# Nanobody variants against a gelsolin-like protein

The binder covers a patch where a helix lies beside beta strands on the target, a gelsolin-like domain-containing protein from a Thorarchaeota archaeon. The binder is a nanobody, and it meets this surface with its three variable loops (CDR1, CDR2 and CDR3) and part of its framework. All structures and binding changes described here are computed predictions, not laboratory measurements.

Target sequence: MARGFELLEDGTHPAVEVKKESLQSTKVFCVVDNSTHSVYLWKGSQSGMRKQLAGALAATEIRLECGERFKVQAIDQGEEPPGFLSLFEVETV

Starting nanobody: QVQLQESGGGLVQAGDSLRLSCTTSGSTSSINIVGWFRQAPGEEREFGASISRGGRTDYADSVKGRFTISRDNAKNTVYLQMNSLKAEDTAVYYCAAVKFDPARGHELYFYWGQGTQVTVSS

Predicted structure:
């Protein structure tokens, strides 16, 4: 699982633990990956334009909080790159 | 690399109409969504309306039926027609744009305009 934020229609983005099963088609999430300096904006395929716009705004704000070397990377559901999916793999710690 | 300029704000009476314009310039070919947000004094900035590249629209409940967003792609301009204005519509209205840059690995860019004041007196 990964630490991230769920993007809500009211513009708030509460911090959540993002699991693979959290990635539901109506939702939008941000996940920060410090190793690649990325703020991933994951967009469910049935998420509405308002939630996607709120997500884009929140991801940009989160990027500024993380530092200027970070970049926001948009991900559509079903087109997840392997690097993003690896964040949710089961780890032995 | 994208600039947004709002215009059309002003002082009006309750019940009046105003039309705001948001003109985009720079590298505008990959802009996916243009939206209007507003911020009343002492409040947080809130969503008002948005329009996609394909023309799909969305509205906050507080403005639905009174505001209409549209775009003229030839002029790189998005309009917000505000009818039946109320005192609670008084705010600075900000245009915002979301651009995806496929040349940079689908990097997402979010741009704000400078805002235009709309004041509705009762």
């Amino acid at each position: 699982m990964a630490r991230g934020f769920e993007l809500l229609e009211d513009g708030t983005h509460p911090a959540v633990e993002v699991k693979k099963e959290s990635l539901q088609s109506t939702k939008v999430f941000c996940v920060v990956d410090n190793s690649t300096h990325s703020v991933y904006l994951w967009k469910g395929s049935q998420s509405g334009m308002r939630k996607q716009l709120a997500g884009a705004l929140a991801a940009t704000e989160i990027r500024l909080e993380c530092g200027e070397r970070f970049k926001v990377q948009a991900i559509d559901q079903g087109e997840e790159p392997p690097g993003f999916l690896s964040l949710f793999e089961v780890e032995t710690v | 690399q994208v600039q947004l300029q709002e215009s059309g704000g002003g002082l009006v009476q309750a019940g009046d109409s105003l039309r705001l314009s948001c003109t985009t310039s720079g590298s505008t070919s990959s802009i996916n969504i243009v939206g209007w947000f507003r911020q009343a004094p002492g409040e947080e900035r809130e969503f008002g309306a948005s329009i996609s590249r394909g023309g799909r629209t969305d509205y906050a409940d507080s403005v639905k039926g009174r505001f209409t967003i549209s775009r003229d792609n030839a002029k790189n301009t998005v309009y917000l027609q505000m009818n039946s204005l109320k005192a609670e519509d008084t705010a600075v209205y900000y245009c915002a744009a979301v651009k995806f840059d496929p040349a940079r690995g689908h990097e997402l860019y979010f741009y704000w305009g400078q805002g235009t004041q709309v004041t509705v007196s009762s």

Residues are numbered sequentially along each chain, not by an antibody scheme. On the target, the helix presents M49, R50, L53, A56, L57 and T60, and the strands present L41, K43 and K71 through A74. Every mutation is in the binder, and each variant is made from, and compared with, the best design so far.

1. What happens with S to W at position 50 and R to Q at position 104? The binder's S50, in CDR2, grazes the target's M49 and L53, while R104, in CDR3, has no lasting contact. Computed binding goes down, and the starting design stays. The model cannot place this variant reliably. The bulky W may crowd the helix, though neither mutation is tested alone.

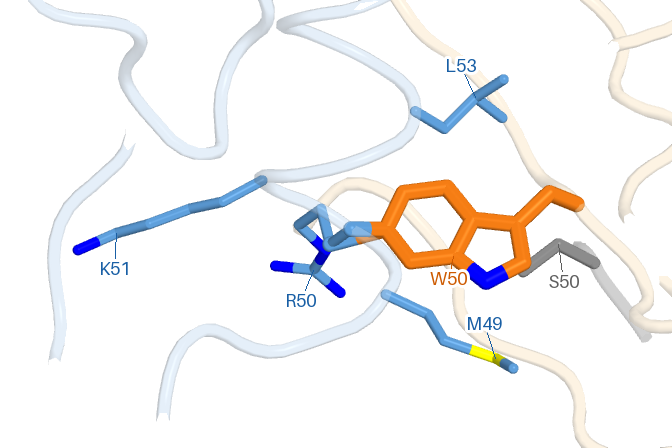
S to W at position 50 near the target's M49, R50 and L53, with the old side chain gray, the new one orange and target residues blue. Only one of the repeated predictions is pictured each time, with dashes for its possible hydrogen bonds; the description keeps to bonds found in a majority of the models.

2. How does R to Y at position 56 fare alongside E to W at position 107? In CDR2, R56 brushes the target's M49, and in CDR3, E107 rests against the target's K71. Predicted binding is reduced, and the new contacts are uncertain. Losing an acidic side chain beside a lysine is one possible cause.

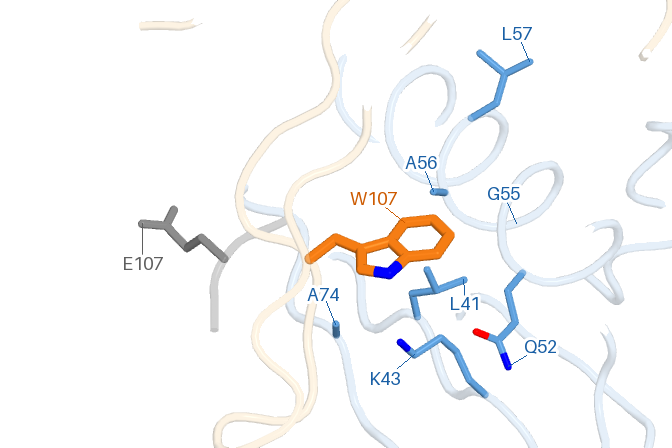
E to W at position 107, overlaid on the earlier design's pose, with the target's L41, K43, A56 and A74.

3. What does H to N at position 106 do? This CDR3 residue forms a backbone-to-backbone hydrogen bond with the target's A74. The modelled interface improves, and the variant becomes the best design so far. N106 keeps that bond and also settles against A74, suggesting that the smaller amide fits more closely beside the strand.

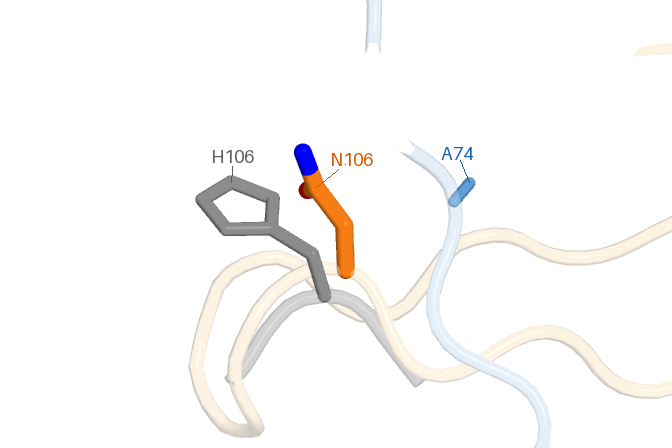
H to N at position 106 beside the target's A74.

4. What follows from D to S at position 58 with F to P at position 110? D58, in CDR2, forms a salt bridge with the target's R50, and F110, in CDR3, lies across the target's L53, A56, L57 and T60. The variant is far less likely to bind, by the model, and has no dependable placement. S cannot supply the charge and P may distort the loop, so either could be responsible.

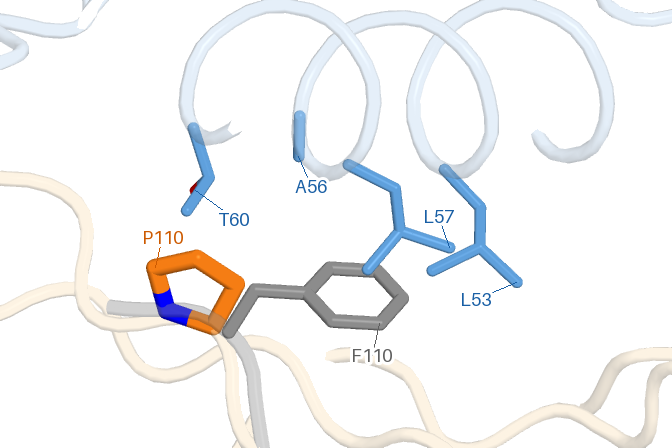
F to P at position 110 with the target's L53, A56, L57 and T60.

5. What about Y to N at position 109 with F to L at position 110? Y109 makes no consistent contact, while its CDR3 neighbor F110 covers the target's L53, A56, L57 and T60. Computed binding goes up, and both mutations are carried forward. L110 touches just L57 and T60, and N109 remains free of steady contacts. Elsewhere, the binder's D58 gains packing against the target's R50, and its N106 adds a hydrogen bond to the backbone of the target's A74. Smaller side chains may let the nanobody seat better, but the credit cannot be divided.

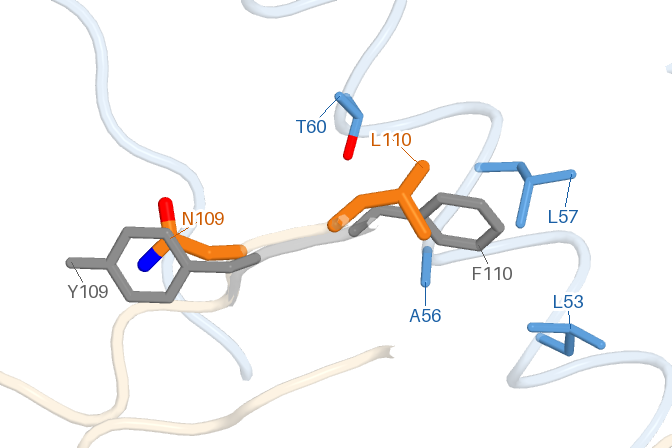
F to L at position 110 and Y to N at position 109, with the target's L53, A56, L57 and T60.

6. How does the design respond to D to Y at position 58 and R to E at position 104? D58 lies against the target's R50 and pairs with its charge, while R104 now sits near the target's K71, also positive. Predicted binding is sharply reduced, with no clear binding arrangement. An acid should suit the neighborhood of K71, so the lost salt bridge is the likelier cause.

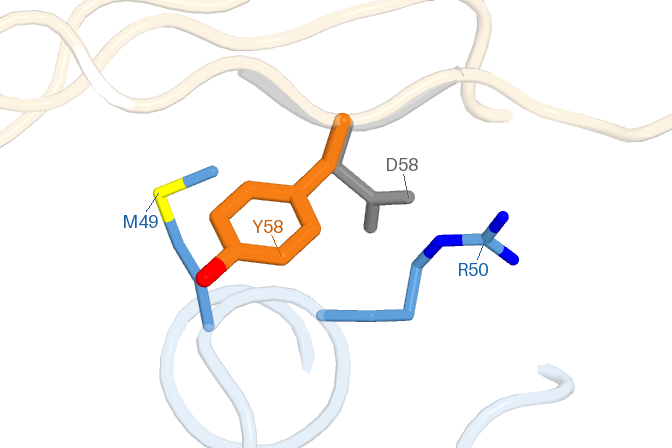
D to Y at position 58, overlaid on the earlier design's pose, with the target's M49 and R50.

7. What is the effect of D to E at position 58 alone? This lengthens the acid that pairs with the target's R50 by one carbon. The variant is expected to be a weaker binder. E58 touches the target's M49 and R50 and hydrogen bonds to their backbone, but the salt bridge disappears, as does the hydrogen bond from the binder's Y59 backbone to R50. Reach appears to matter as well as charge.

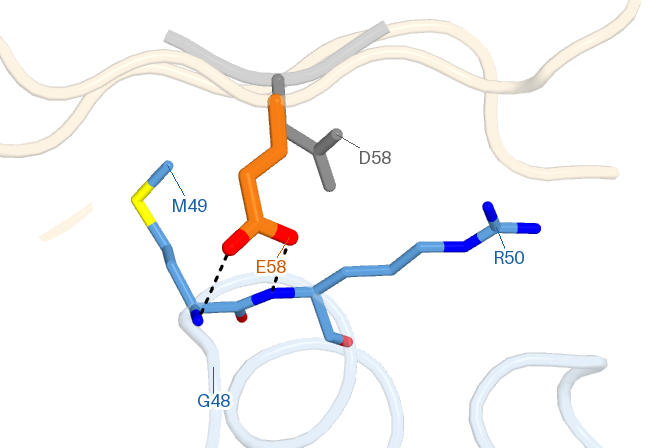
D to E at position 58 with the target's G48, M49 and R50.

8. And D to Q at position 58? Here a neutral amide replaces the acidic partner of the target's R50. Computed binding goes down steeply, and the model finds no convincing way to seat the nanobody. Q is about the size of E, so the larger drop probably reflects the missing charge.

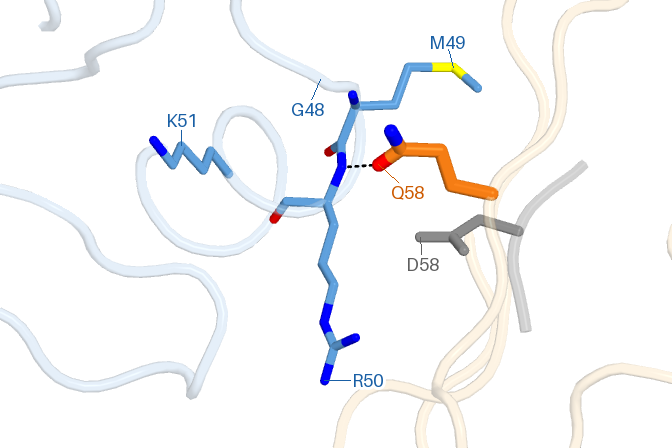
D to Q at position 58 with the target's G48 through K51.

9. What comes of N to Y at position 106 with L to F at position 108? N106 hydrogen bonds to the target's A74. L108, also in CDR3, nestles against the target's A56 and V72 and pairs its backbone with that of V72. The modelled interface deteriorates badly, leaving no trustworthy contacts. The aromatic rings may be too bulky to let the loop lie along the strand.

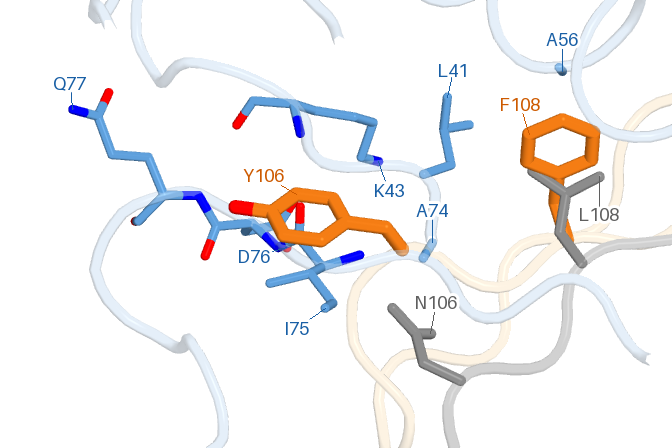
L to F at position 108 and N to Y at position 106, overlaid on the earlier design's pose, with the target's L41, K43, A56 and A74.

10. What does R to F at position 104 change? The positive charge of R104 lies close to that of the target's K71. Predicted binding is reduced. F104 has no regular partner on the target, and since removing a repulsion might be expected to help, the contacts do not explain the result.

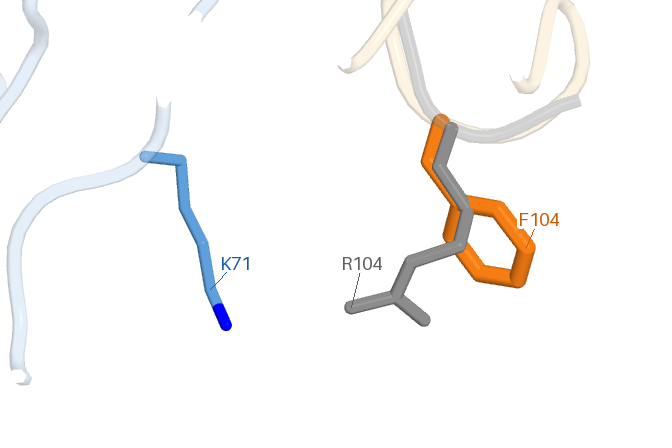
R to F at position 104 with the target's K71.

11. How do R to S at position 56 and N to D at position 106 fare together? R56 only skims the target's M49, while N106 bonds to the backbone of the target's A74 through both backbone and side chain. The variant is less likely to bind, by the model. S56 still skims M49, and D106 keeps only the backbone pairing. D lacks the amide's hydrogen bond donor, which may contribute, although its effect is not isolated.

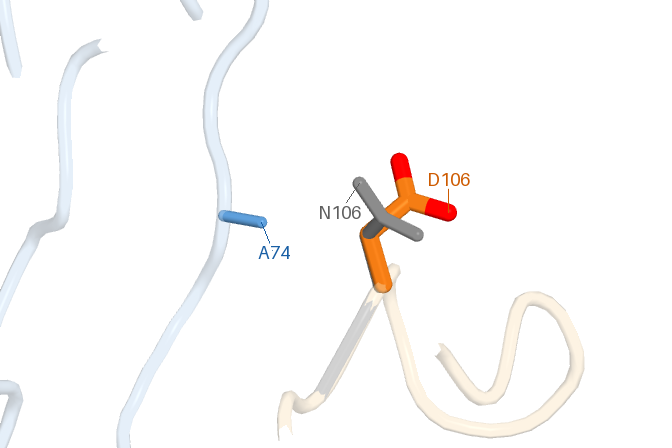
N to D at position 106 beside the target's A74.

12. What happens with D to F at position 58 and A to R at position 103? D58 holds the salt bridge to the target's R50, and A103, in CDR3, has no stable contact. Computed binding goes down a long way, and the binder's placement is unresolved. As with other uncharged replacements at 58, leaving R50 without its partner is a plausible cause.

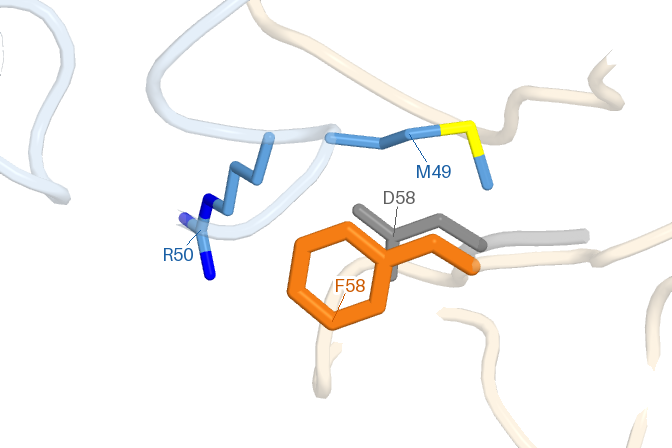
D to F at position 58 with the target's M49 and R50.

13. What about I to S at position 51 with E to D at position 107? I51, in CDR2, hardly reaches the target's M49, while E107 now both touches the target's K71 and forms a salt bridge with it. A much weaker binder is expected, and no reliable complex emerges. The shorter acid may reach K71 poorly, or losing the hydrophobic I may unsettle CDR2.

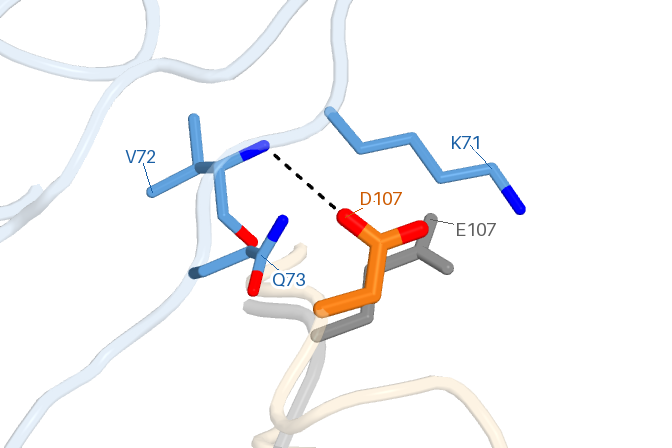
E to D at position 107 with the target's K71, V72 and Q73.

14. What results from N to V at position 106 and E to Q at position 107? These residues run along the target's strand, hydrogen bonding to its A74 and pairing with the charge of its K71, respectively. Predicted binding is greatly reduced, and the new contacts cannot be read. V has no polar side chain and Q no charge, which may loosen the loop's hold on the strand.

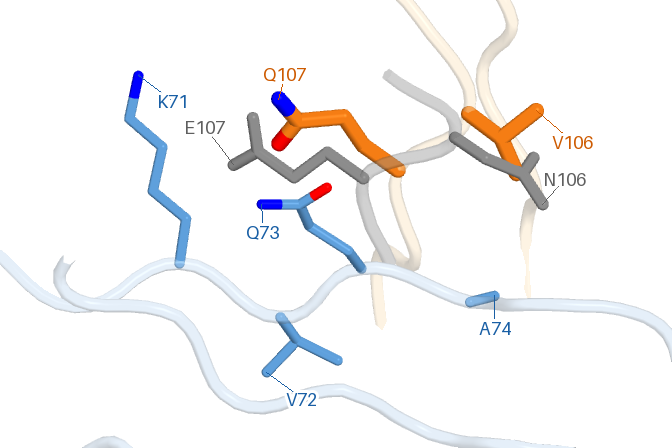
N to V at position 106 and E to Q at position 107, with the target's K71 through A74.

15. How does D to E at position 58 combine with L to W at position 108? D58 pairs with the target's R50, and L108 sits against the target's A56 and V72. The modelled interface deteriorates severely, with no settled orientation. E58 alone costs less in variant 7, suggesting that W adds a penalty, perhaps by overfilling the space between helix and strand.

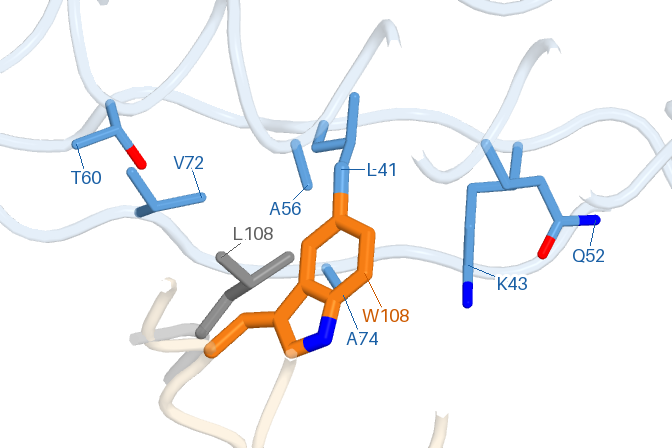
L to W at position 108 with the target's L41, A56, T60, V72 and A74.

16. What does D to Y at position 58 do by itself? It puts an aromatic ring in place of the acid facing the target's R50. By the model, this variant is far less likely to bind, and its position on the target is uncertain. Y58 is therefore enough to produce a large drop like that of variant 6, probably through lost charge and added bulk.

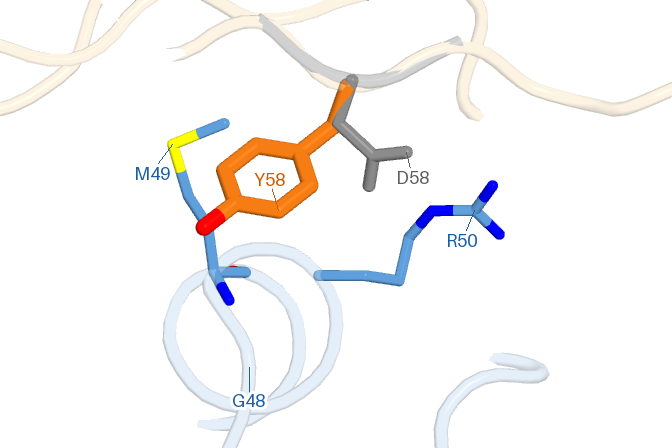
D to Y at position 58, overlaid on the earlier design's pose, with the target's G48, M49 and R50.

17. What follows from R to S at position 56 with F to I at position 100? R56 lightly touches the target's M49, and F100, in CDR3, leans on the target's A74. Predicted binding is greatly improved, making this the best design so far. S56 and I100 keep those same contacts, while the binder's N106 loses its side-chain hydrogen bond to A74, which thus seems dispensable. The contacts do not explain the gain. I100 may fit the strand better, but neither mutation is tested alone.

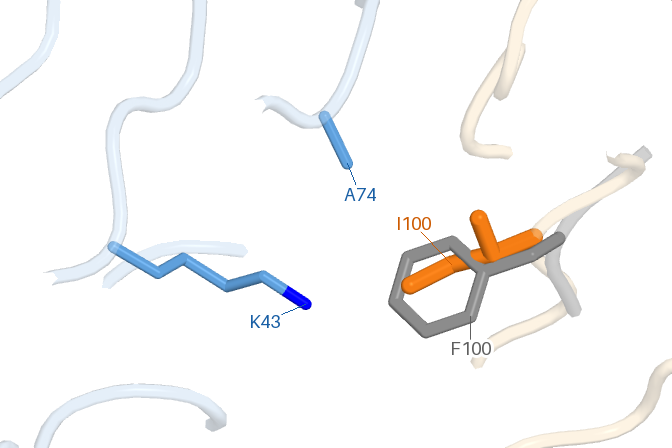
F to I at position 100 with the target's K43 and A74.

18. What comes of G to Y at position 105 with L to D at position 108? G105, in CDR3, grazes the target's Q73, and L108 lies against the target's A56 and V72. Computed binding goes down sharply, and the model offers no credible arrangement. A charge in this nonpolar spot is probably costly, and the loop may also need the flexibility of G.

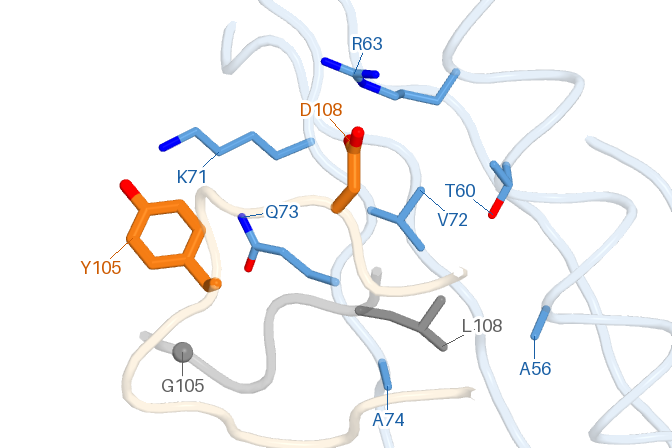
L to D at position 108 and G to Y at position 105, overlaid on the earlier design's pose, with the target's A56, V72 and Q73.

The best design overall is variant 17, which is expected to be a much stronger binder than the start and has a confidently modelled interface. It carries R to S at position 56, F to I at position 100, H to N at position 106, Y to N at position 109 and F to L at position 110.

Final sequence: QVQLQESGGGLVQAGDSLRLSCTTSGSTSSINIVGWFRQAPGEEREFGASISRGGSTDYADSVKGRFTISRDNAKNTVYLQMNSLKAEDTAVYYCAAVKIDPARGNELNLYWGQGTQVTVSS

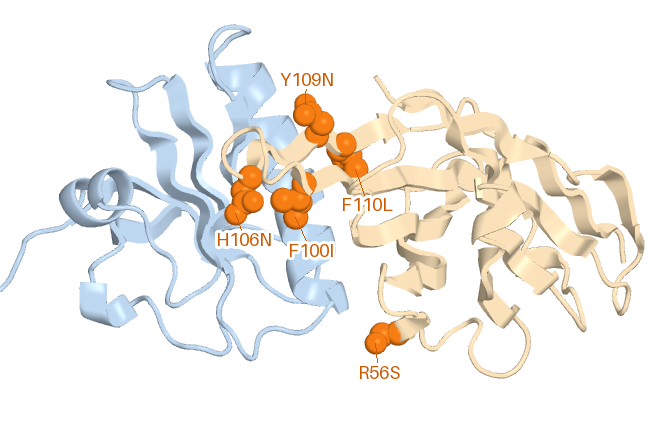
The whole final complex, with the target pale blue, the binder pale orange and the side chains that differ from the start as orange spheres.

Against the target's helix, the predictions favor a short acid next to a broad hydrophobic face. The clearest preference is for D at binder position 58, which pairs with the target's R50 while the backbone of neighboring Y59 hydrogen bonds to the same arginine. The binder's I33, F37, F47, V98, L110 and W112 cover the target's M49, L53, A56, L57 and T60, though of these only position 110 is varied.

Along the strand, the predictions favor a CDR3 that pairs its backbone with the target's V72 and A74, using L at position 108 and a small neutral amide at 106. Medium-sized aliphatic side chains at 100 and 110 suit this surface, although each arrives with another mutation. R104 is worth retaining despite the like charge nearby. So, more tentatively, is E107, which has no steady contact in the final complex, because every paired change involving it lowers predicted binding. The changes to avoid, by these predictions, are lengthening or neutralizing D58 and, on the evidence of paired mutations, placing an aromatic ring or an acid at position 108.